Scientist: The target is an acylphosphatase, and the starting design is a helical minibinder of 92 residues.

Target sequence: MRRAHVKIYGKVQGVWFRAHTKEMADKLGIKGWVRNVPDGSVEAVFEGDDEAVEEIIKWCHHGPPLARVDKVEVSYGKPKGEKDFRIIY

Starting binder: QSFEDRQEEALERLLNSKDPKVSRAADIFLMVASKYGARIARVSREAGKRIEARIANRFLDNYEKFRNVDDARRFANREFRRAERRFYRALQ

Folding the sequences together gives this model.
């Protein structure tokens, strides 16, 4: 069980990044959230099995087909008991 | 807030829906859109964005009519296949 906080930079808004992230998280059993940040980046929290969390972070480096991901920043923290995975605003 | 942002949020609200009929339909649409989007984006990201946006509008106008996930899958495949064929013909 681990928790990751992720910031994703590039052409990552307007390309269904949040929707694809939720699809991946639900498939992998990951809890947390994803949102667009006003600076143009995408921010997410992933909480779940260690292997699953690393798998979705790996996917974030490529993103959905229409995205161009330039950088992914990751920091780890203590699990907080996230109950579902949601797109937030 | 751009037109694209409002469109994305509309689909995302369906993905967040507590009604599994709605959320599953949106999931299926997204899976199909990703498949065709990947193929079109190899040639033109701009065309891929335009095609996805147009078909997303039609999905948002029609999803309430779907009885099951097979309806959503047939709708999405039909729309994207037609758009992809038109796109490749225009390149010739």
């Amino acid at each position: 069980m681990r928790r990751a906080h992720v910031k994703i930079y590039g052409k990552v808004q307007g390309v269904w990044f949040r929707a694809h992230t939720k699809e991946m998280a639900d498939k992998l059993g990951i809890k947390g959230w994803v949102r667009n940040v006003p600076d143009g980046s995408v921010e997410a929290v992933f909480e779940g099995d260690d292997e699953a969390v690393e798998e979705i972070i790996k996917w974030c480096h490529h993103g959905p087909p229409l995205a161009r991901v330039d950088k992914v920043e990751v920091s780890y923290g203590k699990p907080k008991g996230e109950k579902d995975f949601r797109i937030i605003y | 807030q751009s037109f694209e942002d409002r469109q994305e949020e509309a689909l995302e609200r369906l993905l967040n829906s507590k009604d599994p009929k709605v959320s599953r339909a949106a999931d299926i649409f997204l899976m199909v859109a990703s498949k065709y989007g990947a193929r079109i984006a190899r040639v033109s990201r701009e065309a891929g964005k335009r095609i996805e946006a147009r078909i997303a509008n039609r999905f948002l106008d029609n999803y309430e009519k779907f009885r099951n996930v097979d309806d959503a899958r047939r709708f999405a495949n039909r729309e994207f296949r037609r758009a992809e064929r038109r796109f490749y013909r225009a390149l010739q």

Where do they meet?

Colleague: The target's site includes a loop carrying Gly14 and Trp16, and the following helix with Arg18, Ala19, His20, Lys22 and Glu23. Other loops supply Pro65, Leu66, Ile87 and Tyr89. All structures and effects on binding here are computed, not measured, reflecting a prediction model's judgement of the interface. Each mutant is built on, and compared with, the best design so far, the incumbent.

Scientist: What does the replacement E9Q do in the binder's first helix?

Colleague: Glu9 rests against the target's Tyr89. The mutant ranks about level, so the starting design stays. Gln9 keeps that contact, which apparently needs no charge, and the binder's Asp5 gains a salt bridge to the target's Arg18.

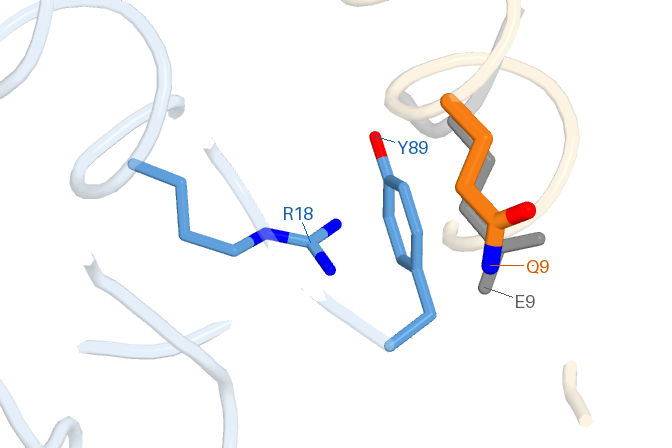
E9Q near Arg18 and Tyr89, with the old side chain gray, the new one orange and target residues blue. Here and below, any dashes link polar atoms that lie close in one sampled model; a bond that most other predictions lack is treated as absent in the text.

Scientist: And E12S, along the same helix?

Colleague: Glu12 lies against the target's Arg18 and Ile87, forming a salt bridge with the arginine and a hydrogen bond with Tyr89. This mutant ranks lower, and its placement on the target is uncertain. Serine may be too small to keep those contacts.

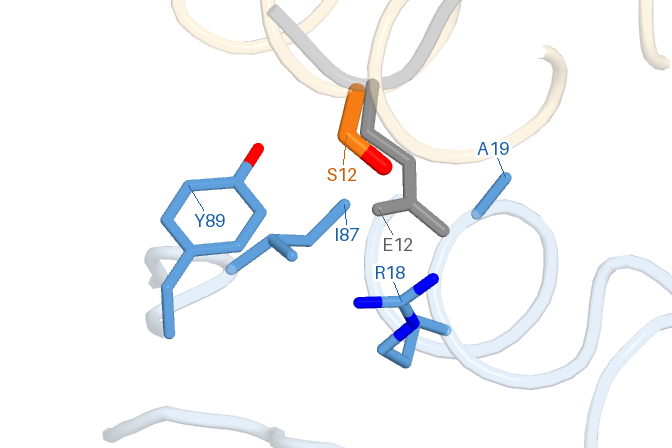
E12S with the target's Arg18, Ala19, Ile87 and Tyr89.

Scientist: What about L30D in the second helix?

Colleague: Leu30 covers the target's Ala19, His20 and Glu23. The mutant is expected to be a weaker binder, and no reliable bound arrangement emerges. Aspartate probably removes useful hydrophobic surface while bringing a negative charge close to Glu23.

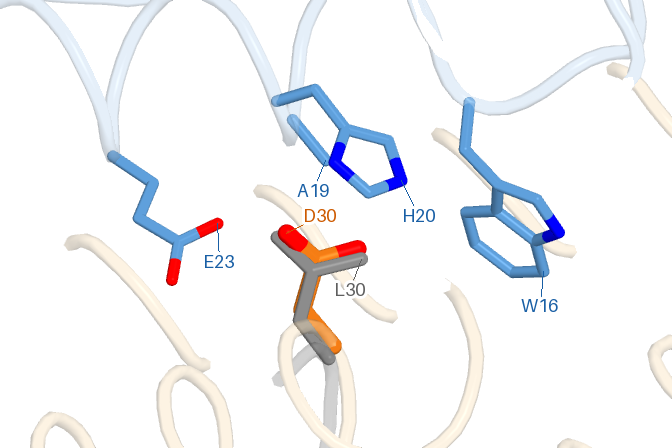
L30D laid onto the earlier design's pose, with the target's Trp16, Ala19, His20 and Glu23.

Scientist: How does D27S, one turn earlier, fare?

Colleague: Asp27 only grazes the target's Glu23. The mutant ranks far higher and becomes the incumbent. Ser27 hydrogen-bonds to Glu23, so the likely benefit is trading repulsion between two acids for a compatible polar contact. Elsewhere, the binder's Asn16 replaces Leu15 against the target's Lys22, and Leu30 loses contact with Glu23.

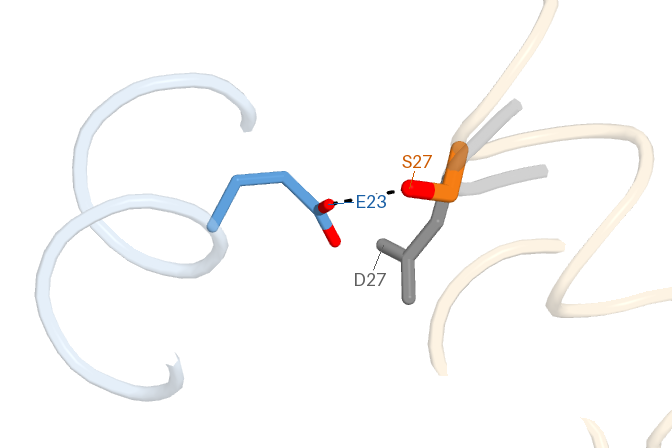
D27S beside the target's Glu23.

Scientist: Back in the first helix, what does L11F do?

Colleague: Leu11 sits against the target's Trp16. With phenylalanine, the design is expected to be a stronger binder, and the replacement is kept. Phe11 also meets Trp16, and its flat ring may fit the indole better. The binder's Phe29 and Leu30 come away from Trp16, while Leu30 regains the target's Glu23.

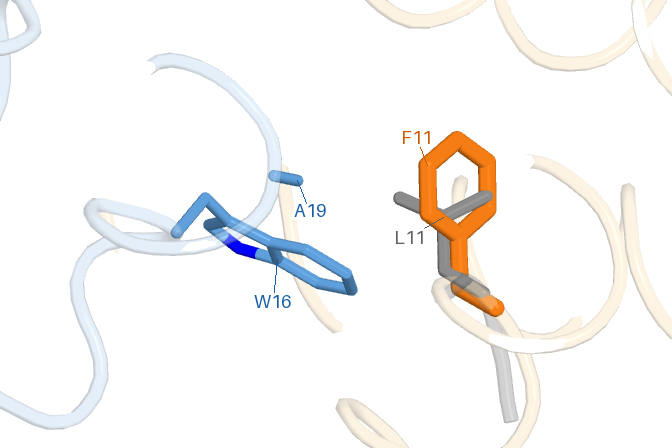
L11F with the target's Trp16 and Ala19.

Scientist: E8D keeps the charge but shortens a side chain on that helix. What happens?

Colleague: Glu8 contacts the target's Gly14 and Trp16 and hydrogen-bonds to the Trp16 backbone. The mutant ranks lower. Asp8 still touches and hydrogen-bonds to Trp16, and the binder's Phe29 and Leu30 return to that tryptophan, but the Gly14 contact is gone. Losing one methylene seems to cost useful reach.

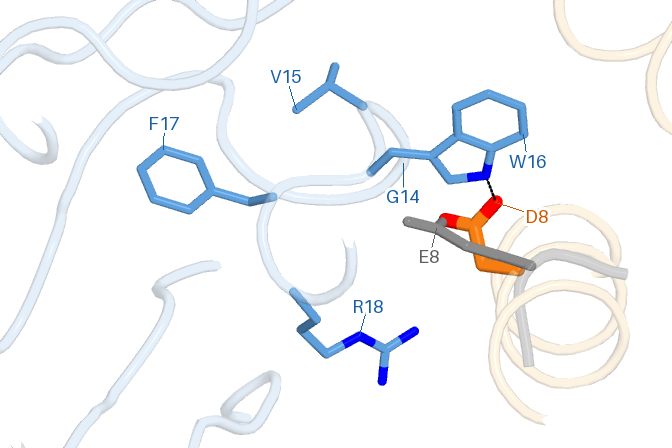
E8D with target residues Gly14 through Arg18.

Scientist: And Q7V next door?

Colleague: Gln7 has no consistent contact with the target. This mutant ranks higher and takes over as incumbent. Val7 merely brushes the target's Trp16. A less polar neighbour might suit that ring, but so faint a contact does not explain the gain.

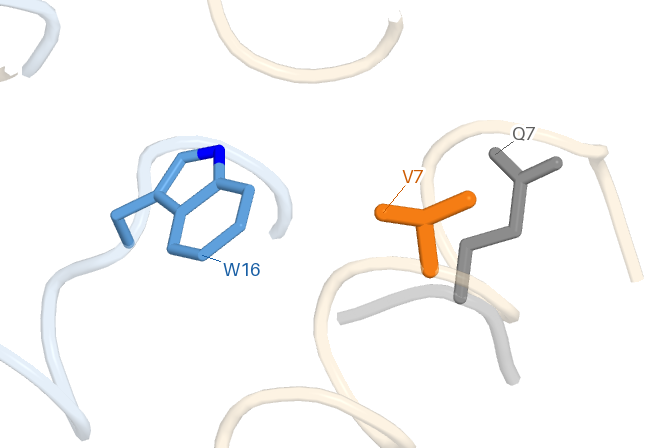
Q7V beside the target's Trp16.

Scientist: What comes of M31R in the second helix?

Colleague: Met31 has no regular partner on the target. The ranking hardly moves, so methionine stays. Arg31 does reach the target's Glu23 and form a salt bridge. Perhaps the cost of ordering and partly desolvating a flexible, charged side chain cancels the attraction.

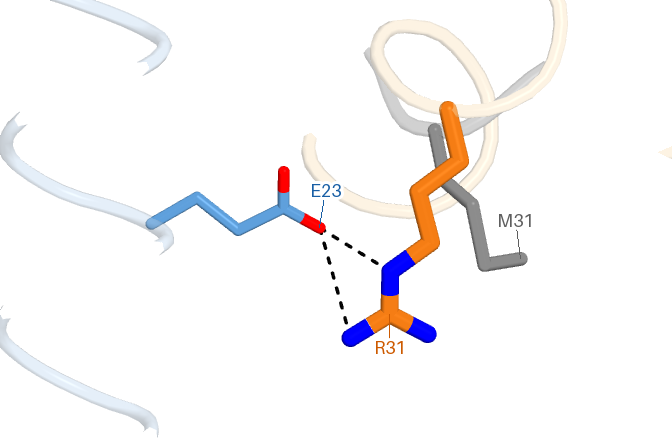
M31R beside the target's Glu23.

Scientist: How about L15Q in the first helix?

Colleague: In the incumbent, Leu15 touches the target's Ala19 and Lys22. The two designs rank about equally, and leucine is retained. Gln15 preserves both contacts and adds a hydrogen bond to the Ala19 backbone, which may offset its weaker hydrophobic character.

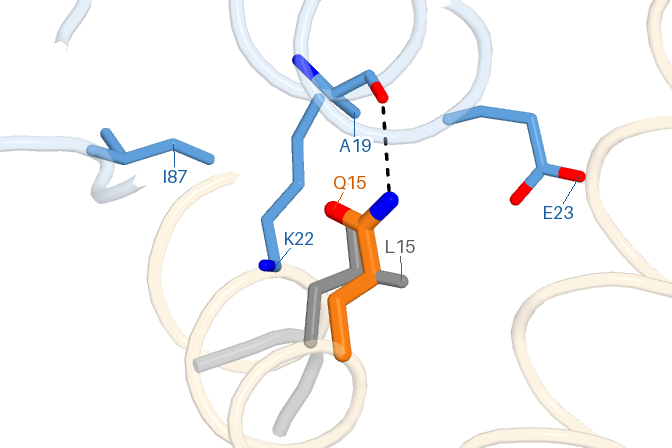
L15Q with the target's Ala19, Lys22, Glu23 and Ile87.

Scientist: What does E8M do?

Colleague: It removes the glutamate that spans the target's Gly14 and Trp16 and bonds to the latter's backbone. Predicted binding is about the same, and Glu8 stays. Met8 touches both residues without the hydrogen bond. Set beside aspartate, this suggests that length matters more here than charge.

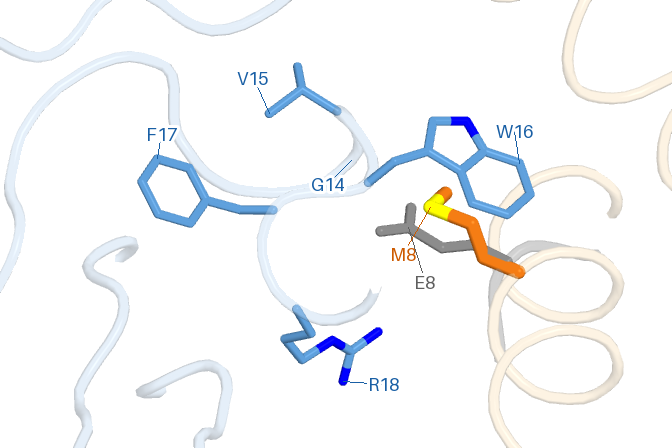
E8M with target residues Gly14 through Arg18.

Scientist: And the replacement E12R?

Colleague: Glu12 still has its salt bridge to the target's Arg18, its contact with Ile87 and its hydrogen bond to Tyr89. The mutant ranks far lower, with no dependable position on the target. A long, positive side chain facing Arg18 probably turns attraction into repulsion.

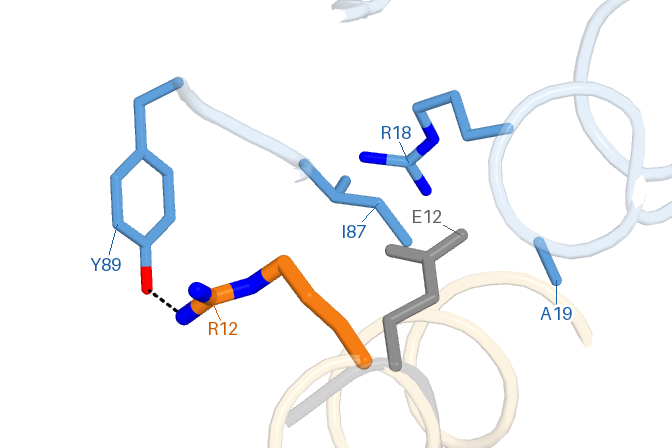
E12R with the target's Arg18, Ala19, Ile87 and Tyr89.

Scientist: Where does E8N land?

Colleague: Again the comparison is with Glu8, lying across the target's Gly14 and Trp16. A weaker binder is expected. Asn8 touches and hydrogen-bonds to Trp16 but misses Gly14, although the binder's Leu30 and Ala33 gain contact with Trp16, and Ala41 with the target's Leu66. Both short side chains lose ground, charged or neutral, which supports reach as the explanation.

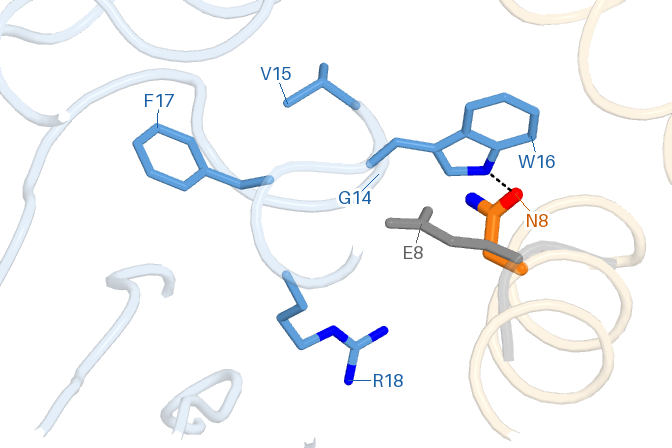
E8N with target residues Gly14 through Arg18.

Scientist: What about asparagine a turn further along, E12N?

Colleague: That replaces the glutamate engaging the target's Arg18, Ile87 and Tyr89. The mutant ranks roughly alongside the incumbent, which stays. Asn12 keeps only Ile87, but the binder's Glu9 leaves Tyr89 to form a salt bridge with Arg18. The binder's Val7 also settles against Trp16, and its Asn16 against Ile87. These shifts may compensate, though it is unclear why serine is not similarly tolerated.

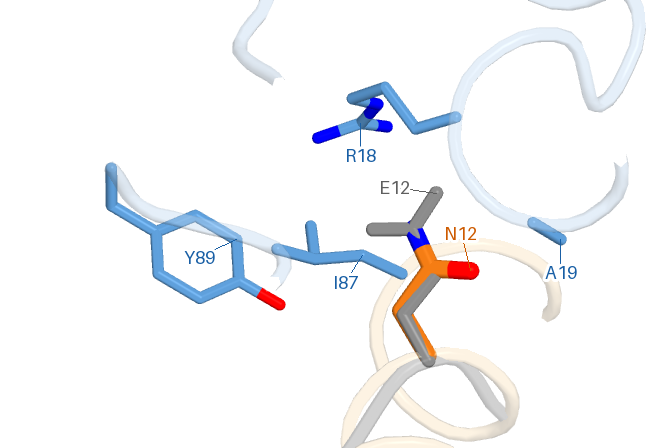
E12N with the target's Arg18, Ala19, Ile87 and Tyr89.

Scientist: How does F11W compare?

Colleague: Phe11 leans on the target's Trp16. This mutant is expected to be a far weaker binder. Trp11 still meets Trp16, and the binder's Lys49 gains the target's Val15, so the contacts alone do not account for the drop. Possibly the space suits one ring better than leucine but holds a double ring awkwardly.

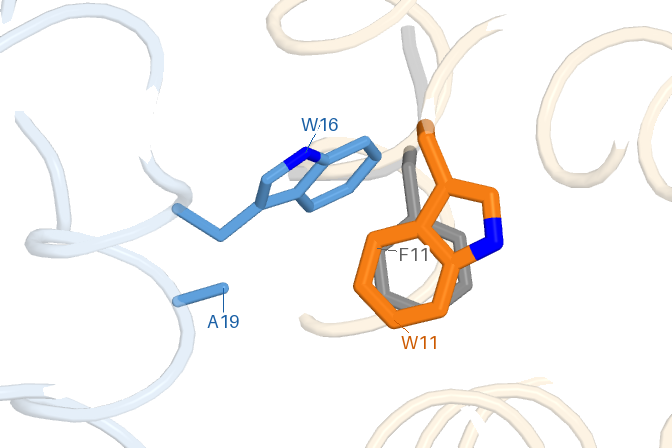
F11W with the target's Trp16 and Ala19.

Scientist: And D5Y, near the start of the first helix?

Colleague: Asp5 makes no persistent contact in the incumbent. The rank is essentially unchanged, and the replacement is not kept. Tyr5 lies against the target's Gln13 and Gly14, and the binder's Val7 closes on Trp16. Extra contact at this edge seems to add little.

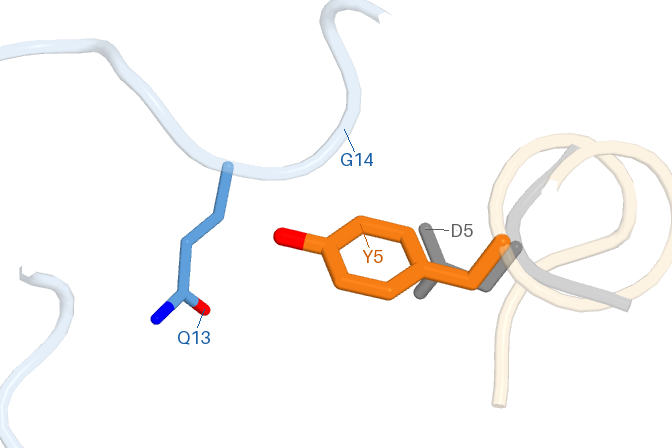
D5Y with the target's Gln13 and Gly14.

Scientist: What does A56I do in the third helix?

Colleague: Ala56 touches the target's Trp16. Isoleucine there ranks lower. It keeps that contact, while the binder's Arg13 and Asn16 gain the target's Tyr89 and Ile87, respectively, and its Ser34 hydrogen-bonds to His20. Those gains do not explain the result, but a bulky, branched side chain may disturb the fit around the tryptophan.

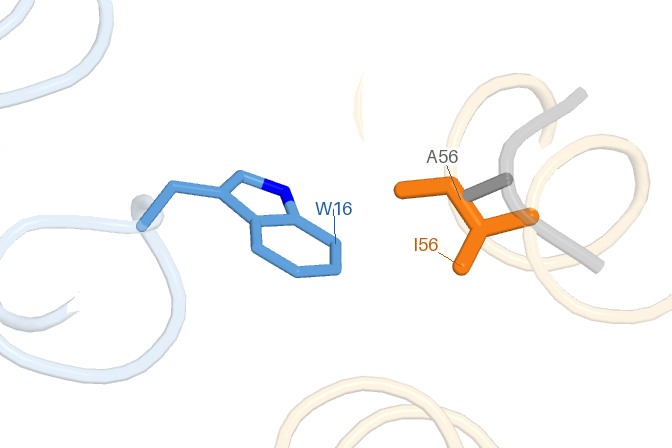
A56I beside the target's Trp16.

Scientist: What about S34G in the second helix?

Colleague: Ser34 just skims the target's His20 and Pro65. Expected binding stays much the same, as serine also stays in the incumbent. Gly34 makes equally faint contact with both, suggesting that the hydroxyl contributes little.

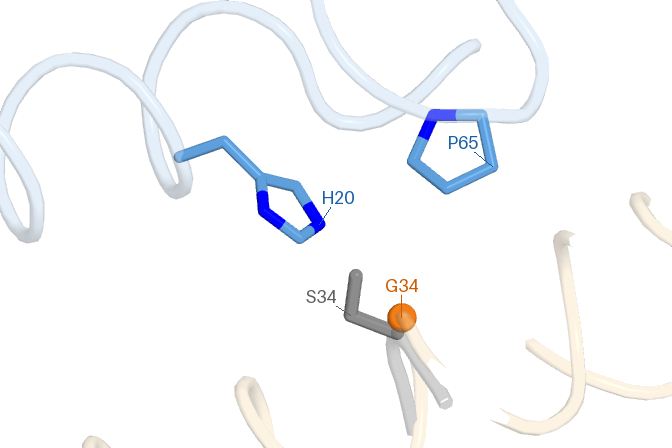
S34G with the target's His20 and Pro65.

Scientist: And G37V, one turn on?

Colleague: Gly37 is only just in reach of the target's Pro65 and Leu66. The mutant ranks higher and becomes the incumbent. Val37 rests on Leu66, plausibly filling a hydrophobic gap that glycine leaves open. The binder's Val7 and Leu30 also gain contact with Trp16, and its Asn16 with Ile87. Meanwhile, Glu9 leaves the target's Tyr89, and Ser27 loses its hydrogen bond to Glu23.

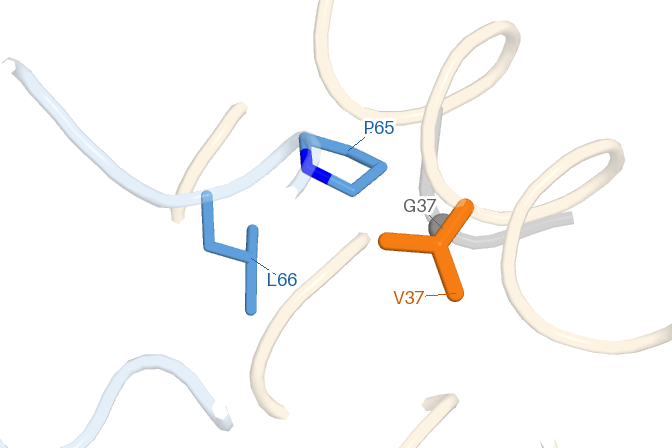
G37V with the target's Pro65 and Leu66.

Scientist: Which design is best overall?

Colleague: The one carrying Q7V, L11F, D27S and G37V. It ranks far higher than the start, and its interface is predicted with confidence.

Its sequence is: QSFEDRVEEAFERLLNSKDPKVSRAASIFLMVASKYVARIARVSREAGKRIEARIANRFLDNYEKFRNVDDARRFANREFRRAERRFYRALQ

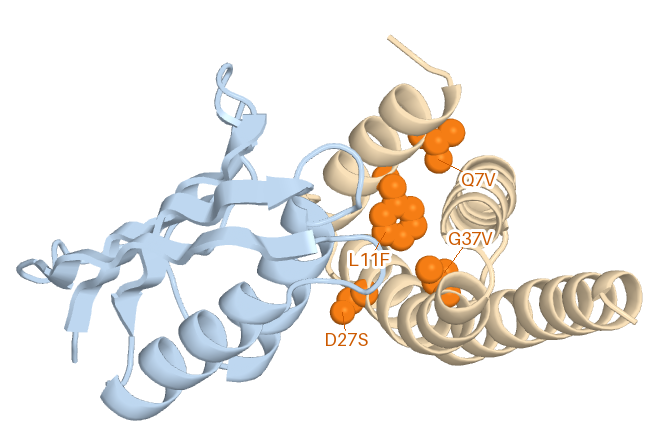
The whole final complex, with the target pale blue, the binder pale orange and side chains that differ from the start as orange spheres.

Scientist: So what does this target want from a binder?

Colleague: The predictions favor a closely fitted surround for the target's Trp16, supplied by the binder's Val7, Glu8, Phe11, Leu30, Glu52 and Ala56. Size appears to matter throughout. Position 11 does best with phenylalanine, ahead of leucine and far ahead of tryptophan, and position 56 prefers alanine to isoleucine. Position 8 favors glutamate or methionine, long enough to reach the target's Gly14, over aspartate or asparagine.

They also favor nonpolar binder residues across the rest of that face, with Leu30 over the target's Ala19 and His20, Val37 on Leu66 and Ala38 on Pro65. Near the target's Glu23, avoid aspartate at binder positions 27 and 30. Since the best design lacks the Ser27 hydrogen bond, removing the acid may matter more than making that bond.

Facing the target's Arg18, Ile87 and Tyr89, binder position 12 suits glutamate and tolerates asparagine, while serine and especially arginine are disfavored. An added salt bridge, hydrogen bond or ring at position 31, 15 or 5 brings no clear predicted gain, so fit and compatible charge appear to count for more than simply adding contacts.